The target is a bacterial VOC domain-containing protein.

Target sequence: MDIERITEIGIAVEDLEQATRLFVEVLGATAEPVRVVERYQMRYCMCRLGKVDFELMEPLEDQGVIADFLRKRGSGLHHVAFAVKDIEDGALVLERKGVRFVEDVPFDLCLEGVDFAGRRFDADVKITFAHPASLLGVLFEFIEYPPGYQTP

Starting minibinder sequence: RFVFNFDVEIDANGDDDEDDYREFRRKFYKILSDFRWGLREAKYEYIEELDDNDDDDDDDDEILKEFLKKLEKLEEDFAKKVKELIKEFQ

In silico complex, binder last:
């Protein structure tokens, strides 16, 4: 797998305001507005630091994946996302080296058939996840974007 | 494997086609980010339930079934949001 860059780091935190102040006022990050995601029982703040987006995540109450993570492990690194090339072949190589992948093949998310005044908008994105147990307890996400795409 | 084909043409109103294209692209990748978040959560939950499960194969099948329902919902939400985005520019 050809890793081009880290694009996102997800951190579970107990106090979103305090964590956001740390990133903005101490580390110089640029923060986006807080978003509440009721479906996942959490709220989060995206903090851009350098070329990497940090997703600081706090549970709304005591239920949901982030609440469970905090209860079992405390505050810490939840996931890391990488922009990669050759995701299908690279995942096979990593699997032979002992990395456990959650699904047999990457998700292939393909948007087609959109024409913008004669200019096509096509998106073919492949996504796969490595099991946290094989990578120090962190959920690794690998994403292959279309050629020429620049990640935010 | 999720393939979404919309078969739509979006005509610019004669102003700045390049700005409209960039805005559409920006909004699409935000929708993709929401989908990726949902996928991460569904995968994490699936992993945790499988790892906590005993050697009961019936429980594994139910865990898989629930995971697939979450994927179906994510796909529906993604398609709905992209359709709404397309309408915004038509």
């Amino acid at each position: 797998m050809d890793i081009e860059r880290i694009t996102e780091i997800g951190i579970a935190v107990e106090d979103l305001e305090q964590a956001t102040r740390l990133f903005v006022e101490v580390l110089g990050a640029t923060a986006e507005p807080v978003r509440v995601v009721e479906r996942y029982q959490m709220r989060y703040c995206m903090c851009r630091l350098g070329k990497v987006d940090f997703e600081l995540m706090e549970p709304l109450e005591d239920q949901g994946v982030i609440a469970d993570f905090l209860r079992k492990r405390g505050s810490g690194l939840h996931h890391v996302a990488f922009a990669v090339k050759d995701i299908e072949d690279g995942a096979l190589v990593l699997e032979r080296k002992g990395v456990r992948f959650v699904e047999d093949v990457p998700f292939d998310l393909c948007l087609e058939g959109v024409d913008f005044a004669g200019r096509r908008f096509d998106a073919d994105v492949k996504i796969t996840f490595a099991h946290p147990a094989s990578l120090l307890g962190v959920l690794f996400e690998f994403i292959e974007y279309p050629p020429g795409y620049q990640t935010p | 494997r999720f393939v979404f084909n919309f078969d739509v043409e979006i005509d610019a109103n004669g102003d700045d086609d390049e700005d409209d294209y960039r805005e559409f692209r920006r909004k699409f990748y935000k929708i993709l980010s929401d989908f990726r978040w949902g996928l991460r959560e569904a995968k994490y939950e699936y992993i945790e339930e499988l790892d906590d499960n005993d050697d009961d194969d019936d429980d594994d099948d139910e865990i898989l079934k629930e995971f697939l329902k979450k994927l179906e919902k994510l796909e529906e939400d993604f398609a709905k949001k992209v359709k709404e985005l397309i309408k915004e520019f038509q």

Every structure and binding outcome described here comes from computation rather than experiment.

## Variant 1: N5G, E9D, E18N

Swap in N5G, E9D and E18N, and the binder is predicted to bind more weakly than the starting sequence. Position 5 stops packing on the target's E112, position 9 loses a faint touch on its D115, and the uncharged N18 gives up a salt bridge to its R119. The pose shifts, and the binder's F2 loses its backbone hydrogen bonds to the target. Glycine may loosen the first strand, but the effects of the replacements cannot be separated.

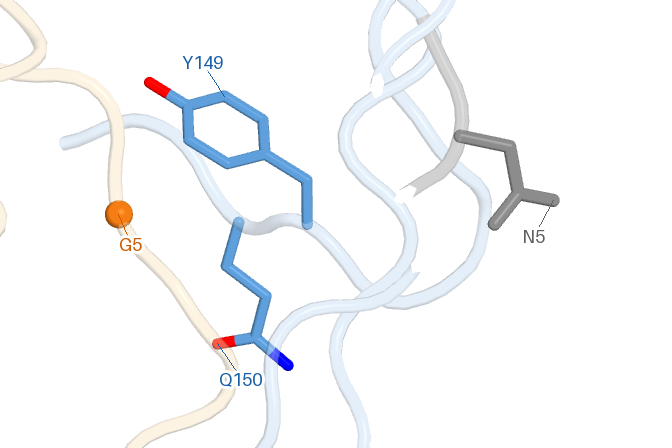
N5G near the target's Y149 and Q150, with the old binder laid onto the new pose, the old side chain gray, the new one orange and target residues blue. Only one of the repeated predictions is pictured each time, with dashes for its possible hydrogen bonds; a bond that most other predictions lack is treated as absent in the text.

## Variant 2: F2L

The predicted binding outcome for F2L, against the starting sequence, is a gain. In the binder's first strand, F2 packs on the target's F107 and L109. Leucine keeps the F107 contact and the backbone hydrogen bonds to the target's D108 and C110, but leaves L109. A ring appears unnecessary here, although the local contacts do not explain the improvement. This variant becomes the parent sequence.

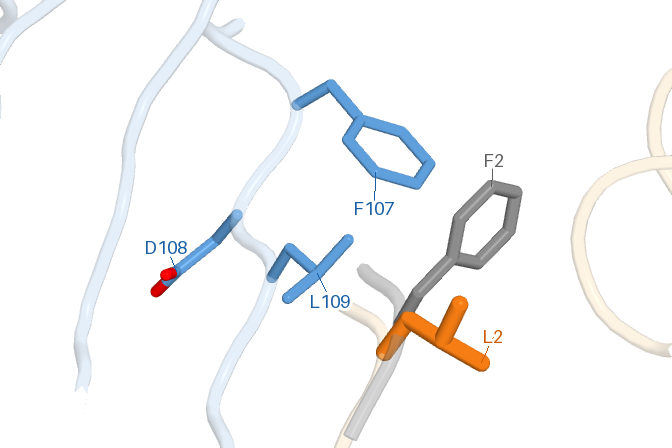
F2L beside the target's F107, D108 and L109.

## Variant 3: D7N, E75Y

Together, D7N and E75Y are predicted to disfavor binding. In the loop after the first strand, position 7 loses its backbone hydrogen bond to the target's G113. On the second helix, Y75 packs on the target's F107 and L109, where glutamate only grazes F107. Meanwhile the binder's F35 loses F107, so the tyrosine may displace existing packing instead of adding to it. The parent sequence stays.

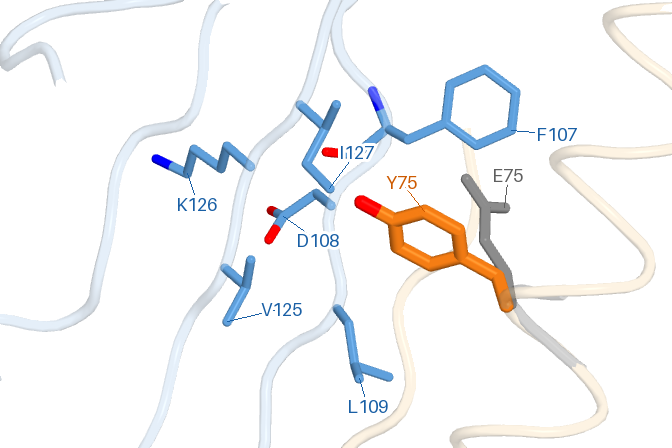
E75Y near the target's F107, L109 and I127, with the old binder laid onto the new pose.

## Variant 4: F35Y, R40Y

Swap in F35Y and R40Y, and the binder ends up far weaker in the prediction. Both lie on the first helix. Y35 still packs on the target's F107 and L109, though it brings a hydroxyl to a nonpolar patch. R40 forms salt bridges with the target's E8, E55 and E141 and a hydrogen bond to its H79. Tyrosine forfeits all of these, retaining only packing on the target's F129 and L139. Neither replacement is kept.

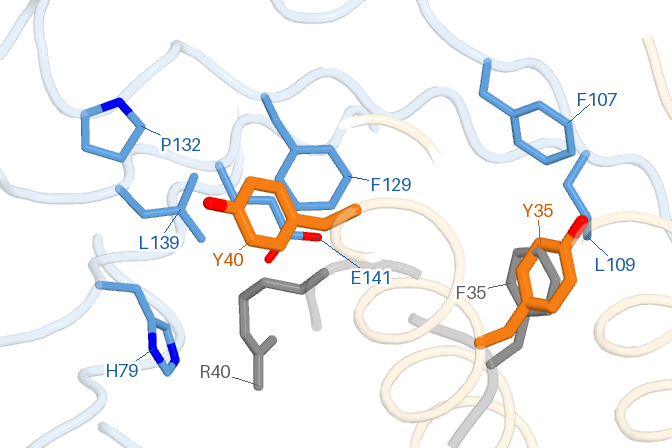
R40Y and F35Y among the target's H79, F107, L109, F129 and E141.

## Variant 5: R40Y

For R40Y alone, the computed binding outcome relative to the parent sequence is a loss. The same salt bridges and hydrogen bond disappear, suggesting that the target's cluster of glutamates needs a positive partner. The drop is smaller than in variant 4, which implies that F35Y adds a cost of its own, at least alongside R40Y. Arginine stays.

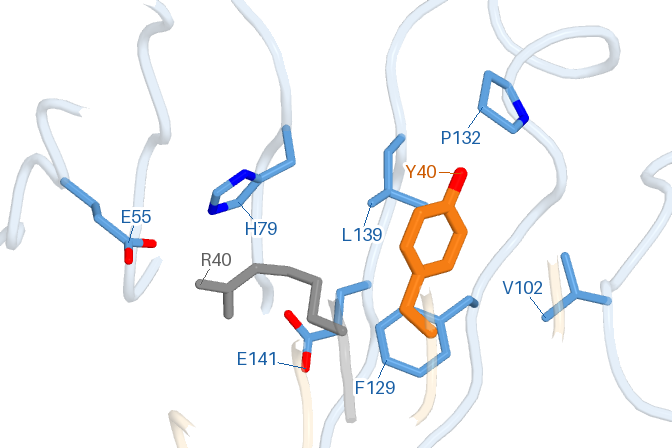
R40Y with the target's E55, H79, F129, L139 and E141.

## Variant 6: F4L, I47L, K70E

The combination of F4L, I47L and K70E is expected to favor binding. L4 keeps the strand's backbone hydrogen bonds to the target's C110 and E112 but no longer packs on its L109, which the binder's L2 now reaches. L47, on the first helix, retains the target's V102 and H131 and loses its P132.

On the second helix, K70 sits close to the target's R39, a like charge, whereas E70 forms a salt bridge with it and a hydrogen bond to the target's Y40. Turning repulsion into attraction is a plausible source of the gain, but no variant isolates it. All three replacements enter the parent sequence.

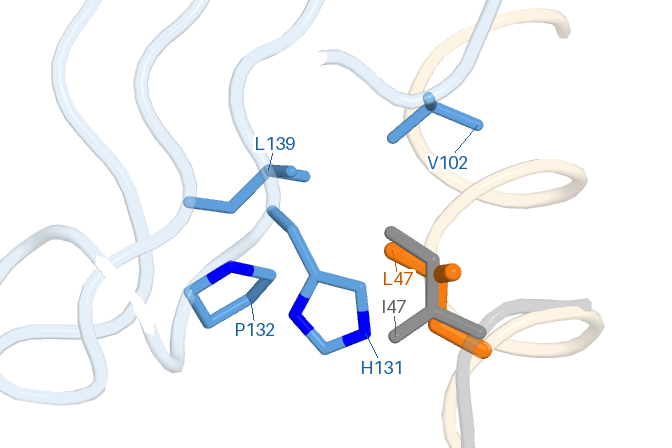
I47L beside the target's V102, H131, P132 and L139.

## Variant 7: F28L

Swap in F28L and the model yields a weaker binder. From the first helix, F28 spans the target's L111, F121 and A123. Leucine contacts L111 and F121 but misses A123, and the neighboring binder residue Y29 loses the target's Y145. This nonpolar surface seems to need the breadth of the ring, and phenylalanine is retained.

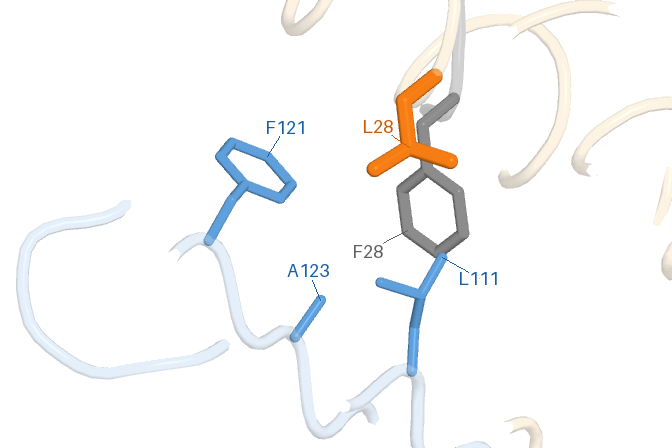
F28L against the target's L111, F121 and A123.

## Variant 8: L2I, K43F, E70Q

Against the parent sequence, the predicted result of L2I, K43F and E70Q is a loss. I2 preserves the strand pairing but leaves the target's F107. On the first helix, F43 keeps packing on the target's V102 and F129 while giving up lysine's salt bridge to its E103. Neutral Q70 holds neither R39 nor Y40 of the target. The lost charge pairs may matter, though the cost cannot be assigned to one replacement. None is carried forward.

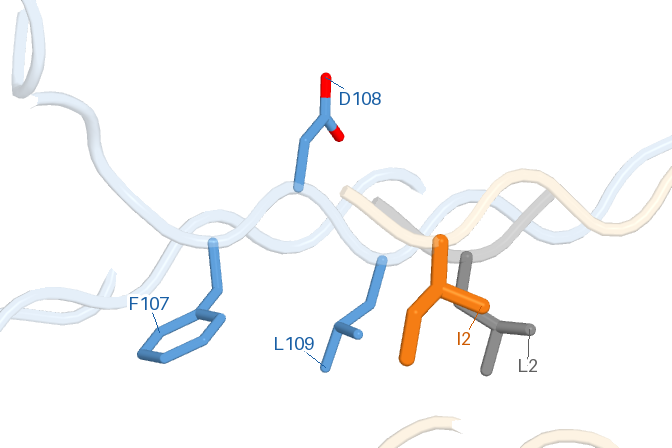
L2I beside the target's F107, D108 and L109.

## Variant 9: F6L

F6L has a roughly neutral influence on predicted binding. In the loop between the binder's strands, leucine maintains packing on the target's L111 and the backbone hydrogen bond to its E112, but loses its V114. The binder's D7 regains a backbone hydrogen bond to the target's G113, which may compensate. The parent sequence keeps F6.

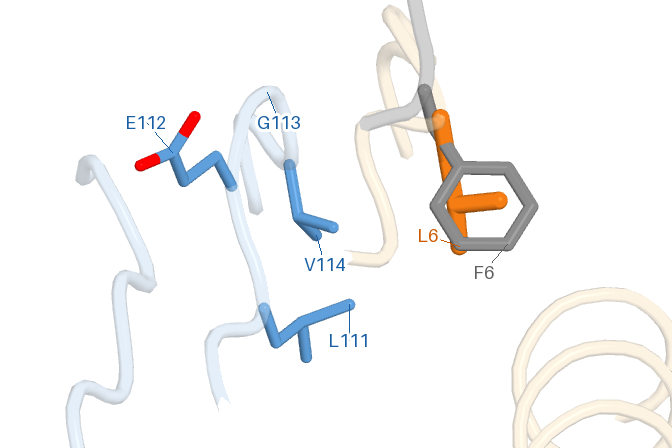
F6L along the target's L111, E112, G113 and V114.

## Variant 10: F28M, W37F

Swap in F28M and W37F, and binding is expected to weaken. Like leucine before it, M28 misses the target's A123. Farther along the first helix, F37 preserves tryptophan's packing on the target's V37, Y40, M42, Y44 and E55, but lacks the ring NH that donates a hydrogen bond to E55. The resemblance to variant 7 points toward position 28, without excluding a cost at 37. The pair is dropped.

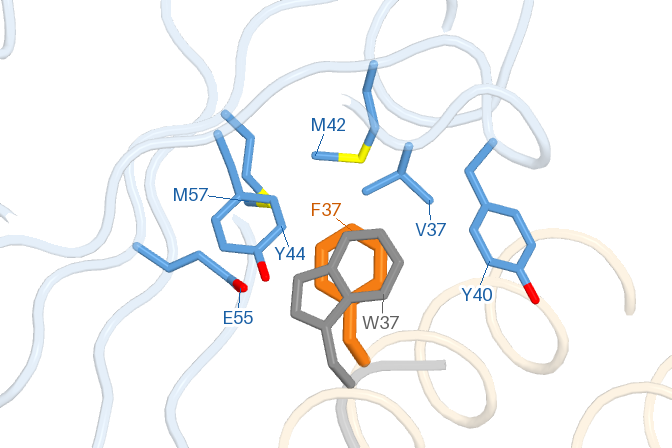
W37F among the target's V37, Y40, M42, Y44, E55 and M57.

## Variant 11: N5D

The modelled binding outcome for N5D, compared with the parent sequence, is a wash. In the first strand, N5 only brushes the target's E112 and G113. Aspartate places a like charge near E112, but the repulsion seems mild, perhaps because water screens it. Asparagine remains.

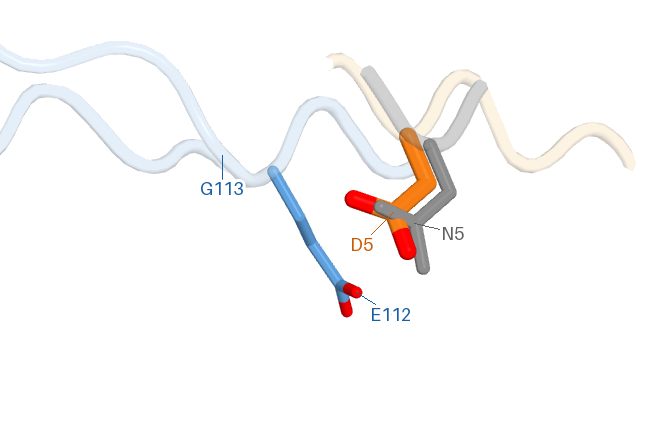
N5D near the target's E112 and G113.

## Variant 12: N5L, F24L, E45F

Introduced together, N5L, F24L and E45F strongly disfavor binding in the prediction. L5 makes no lasting contact with the target. On the first helix, L24 still packs on the target's F116 and F121, though with a smaller side chain. F45 loses glutamate's salt bridge to the target's R39 along with its packing on the target's Y40 and V65. That is the clearest local loss, but thinner packing at 24 may contribute. The parent sequence is unchanged.

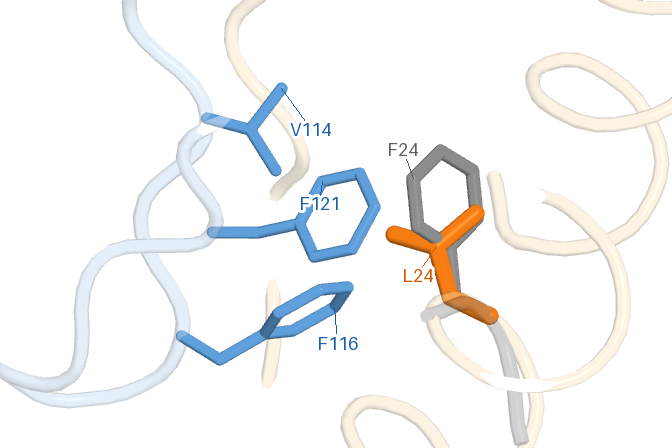
F24L near the target's V114, F116 and F121, with the old binder laid onto the new pose.

## Variant 13: E9H

Swap in E9H and the binder is predicted to bind much like the parent sequence. In the second strand, E9 only skims the target's D115, A117 and G118. Histidine packs on D115 and hydrogen-bonds to it, yet an exposed hydrogen bond may do little more than replace one with water. The replacement is not adopted.

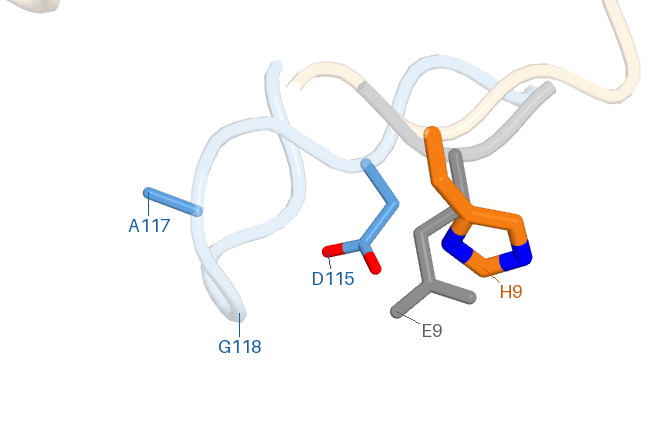
E9H beside the target's D115, A117 and G118.

## Variant 14: W37F, K43I

With the parent sequence as the point of comparison, W37F with K43I gives a predicted gain. F37 again gives up the hydrogen bond to the target's E55, and here also the contact with its Y40, while packing on its V37, M42, Y44 and E55. I43 trades the salt bridge to the target's E103 for packing on its V105, keeping V102 and F129. The binder's Y44 also gains packing on the target's F69 and a hydrogen bond to the backbone of its H78.

Isoleucine may fit this nonpolar patch better than lysine or the phenylalanine of variant 8, which does not pick up V105. Neither replacement is tested alone, and both join the parent sequence.

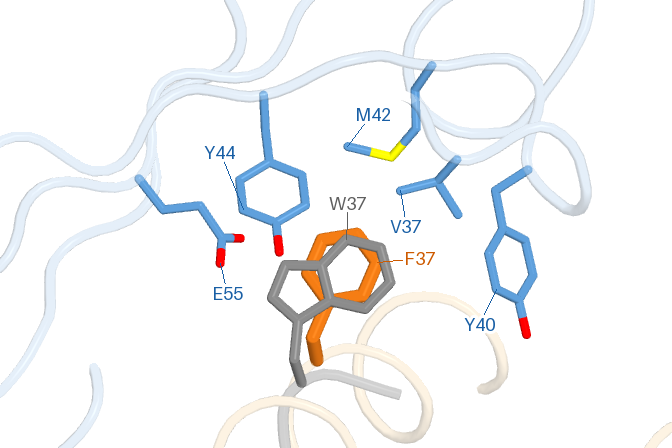
W37F among the target's V37, Y40, M42, Y44 and E55.

## Variant 15: L2M, Y21K, E45W

The set L2M, Y21K and E45W is computed to disfavor binding. M2 loses its backbone hydrogen bonds and only grazes the target's D108 and L109. On the first helix, Y21 packs on the target's F116, R119 and F121, whereas lysine keeps only F116 and brings a like charge near R119. The binder's E18 also loses its salt bridge to that arginine. W45 still packs on the target's V65 but cannot pair with its R39. Any of these changes could contribute, and none is kept.

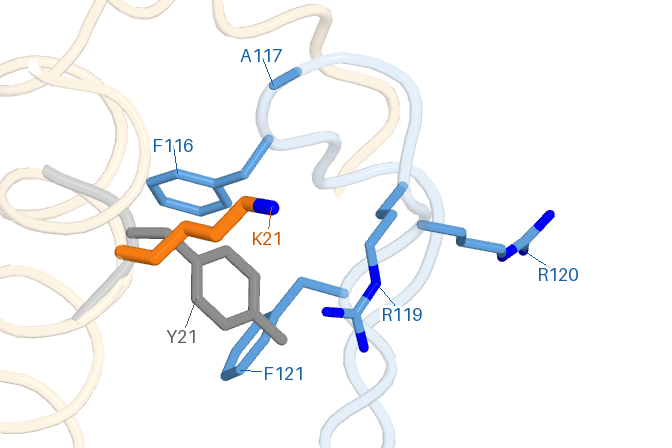
Y21K near the target's F116, R119 and F121.

## What the target wants

The best design is variant 14, which carries F2L, F4L, W37F, K43I, I47L and K70E and is predicted to bind far better than the starting sequence.

Final sequence: RLVLNFDVEIDANGDDDEDDYREFRRKFYKILSDFRFGLREAIYEYLEELDDNDDDDDDDDEILKEFLKELEKLEEDFAKKVKELIKEFQ

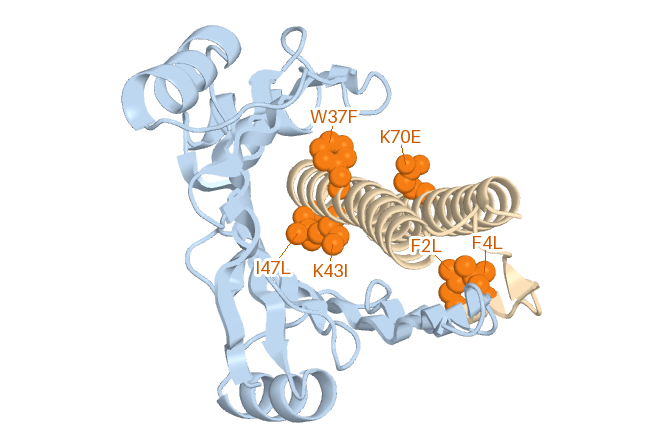
The final complex, with the target pale blue, the binder pale orange and the side chains that differ from the start as orange spheres.

The predictions favor a binder whose positions 2, 4, 6, 8 and 10 pair through their backbone with the target's stretch from D108 to A117. Leucine serves at 2 and 4, and either leucine or phenylalanine at 6. Positions 5 and 9 tolerate the polar replacements tried singly.

On the first helix, the predictions favor aromatic residues at 21, 24 and 28 against the surface around the target's F116 and F121, with the firmest evidence for F28. The best design also places phenylalanine at 35 and 37, isoleucine at 43 and leucine at 47, although these choices are tested only in combinations.

Charge should complement the target. Arginine at binder position 40 meets the target's E8, E55 and E141, while glutamates at 45 and 70 meet its R39 and glutamate at 18 meets its R119. The predictions argue against replacing these charged residues with neutral or aromatic ones, placing lysine beside the target's arginines, or giving up the ring at 28.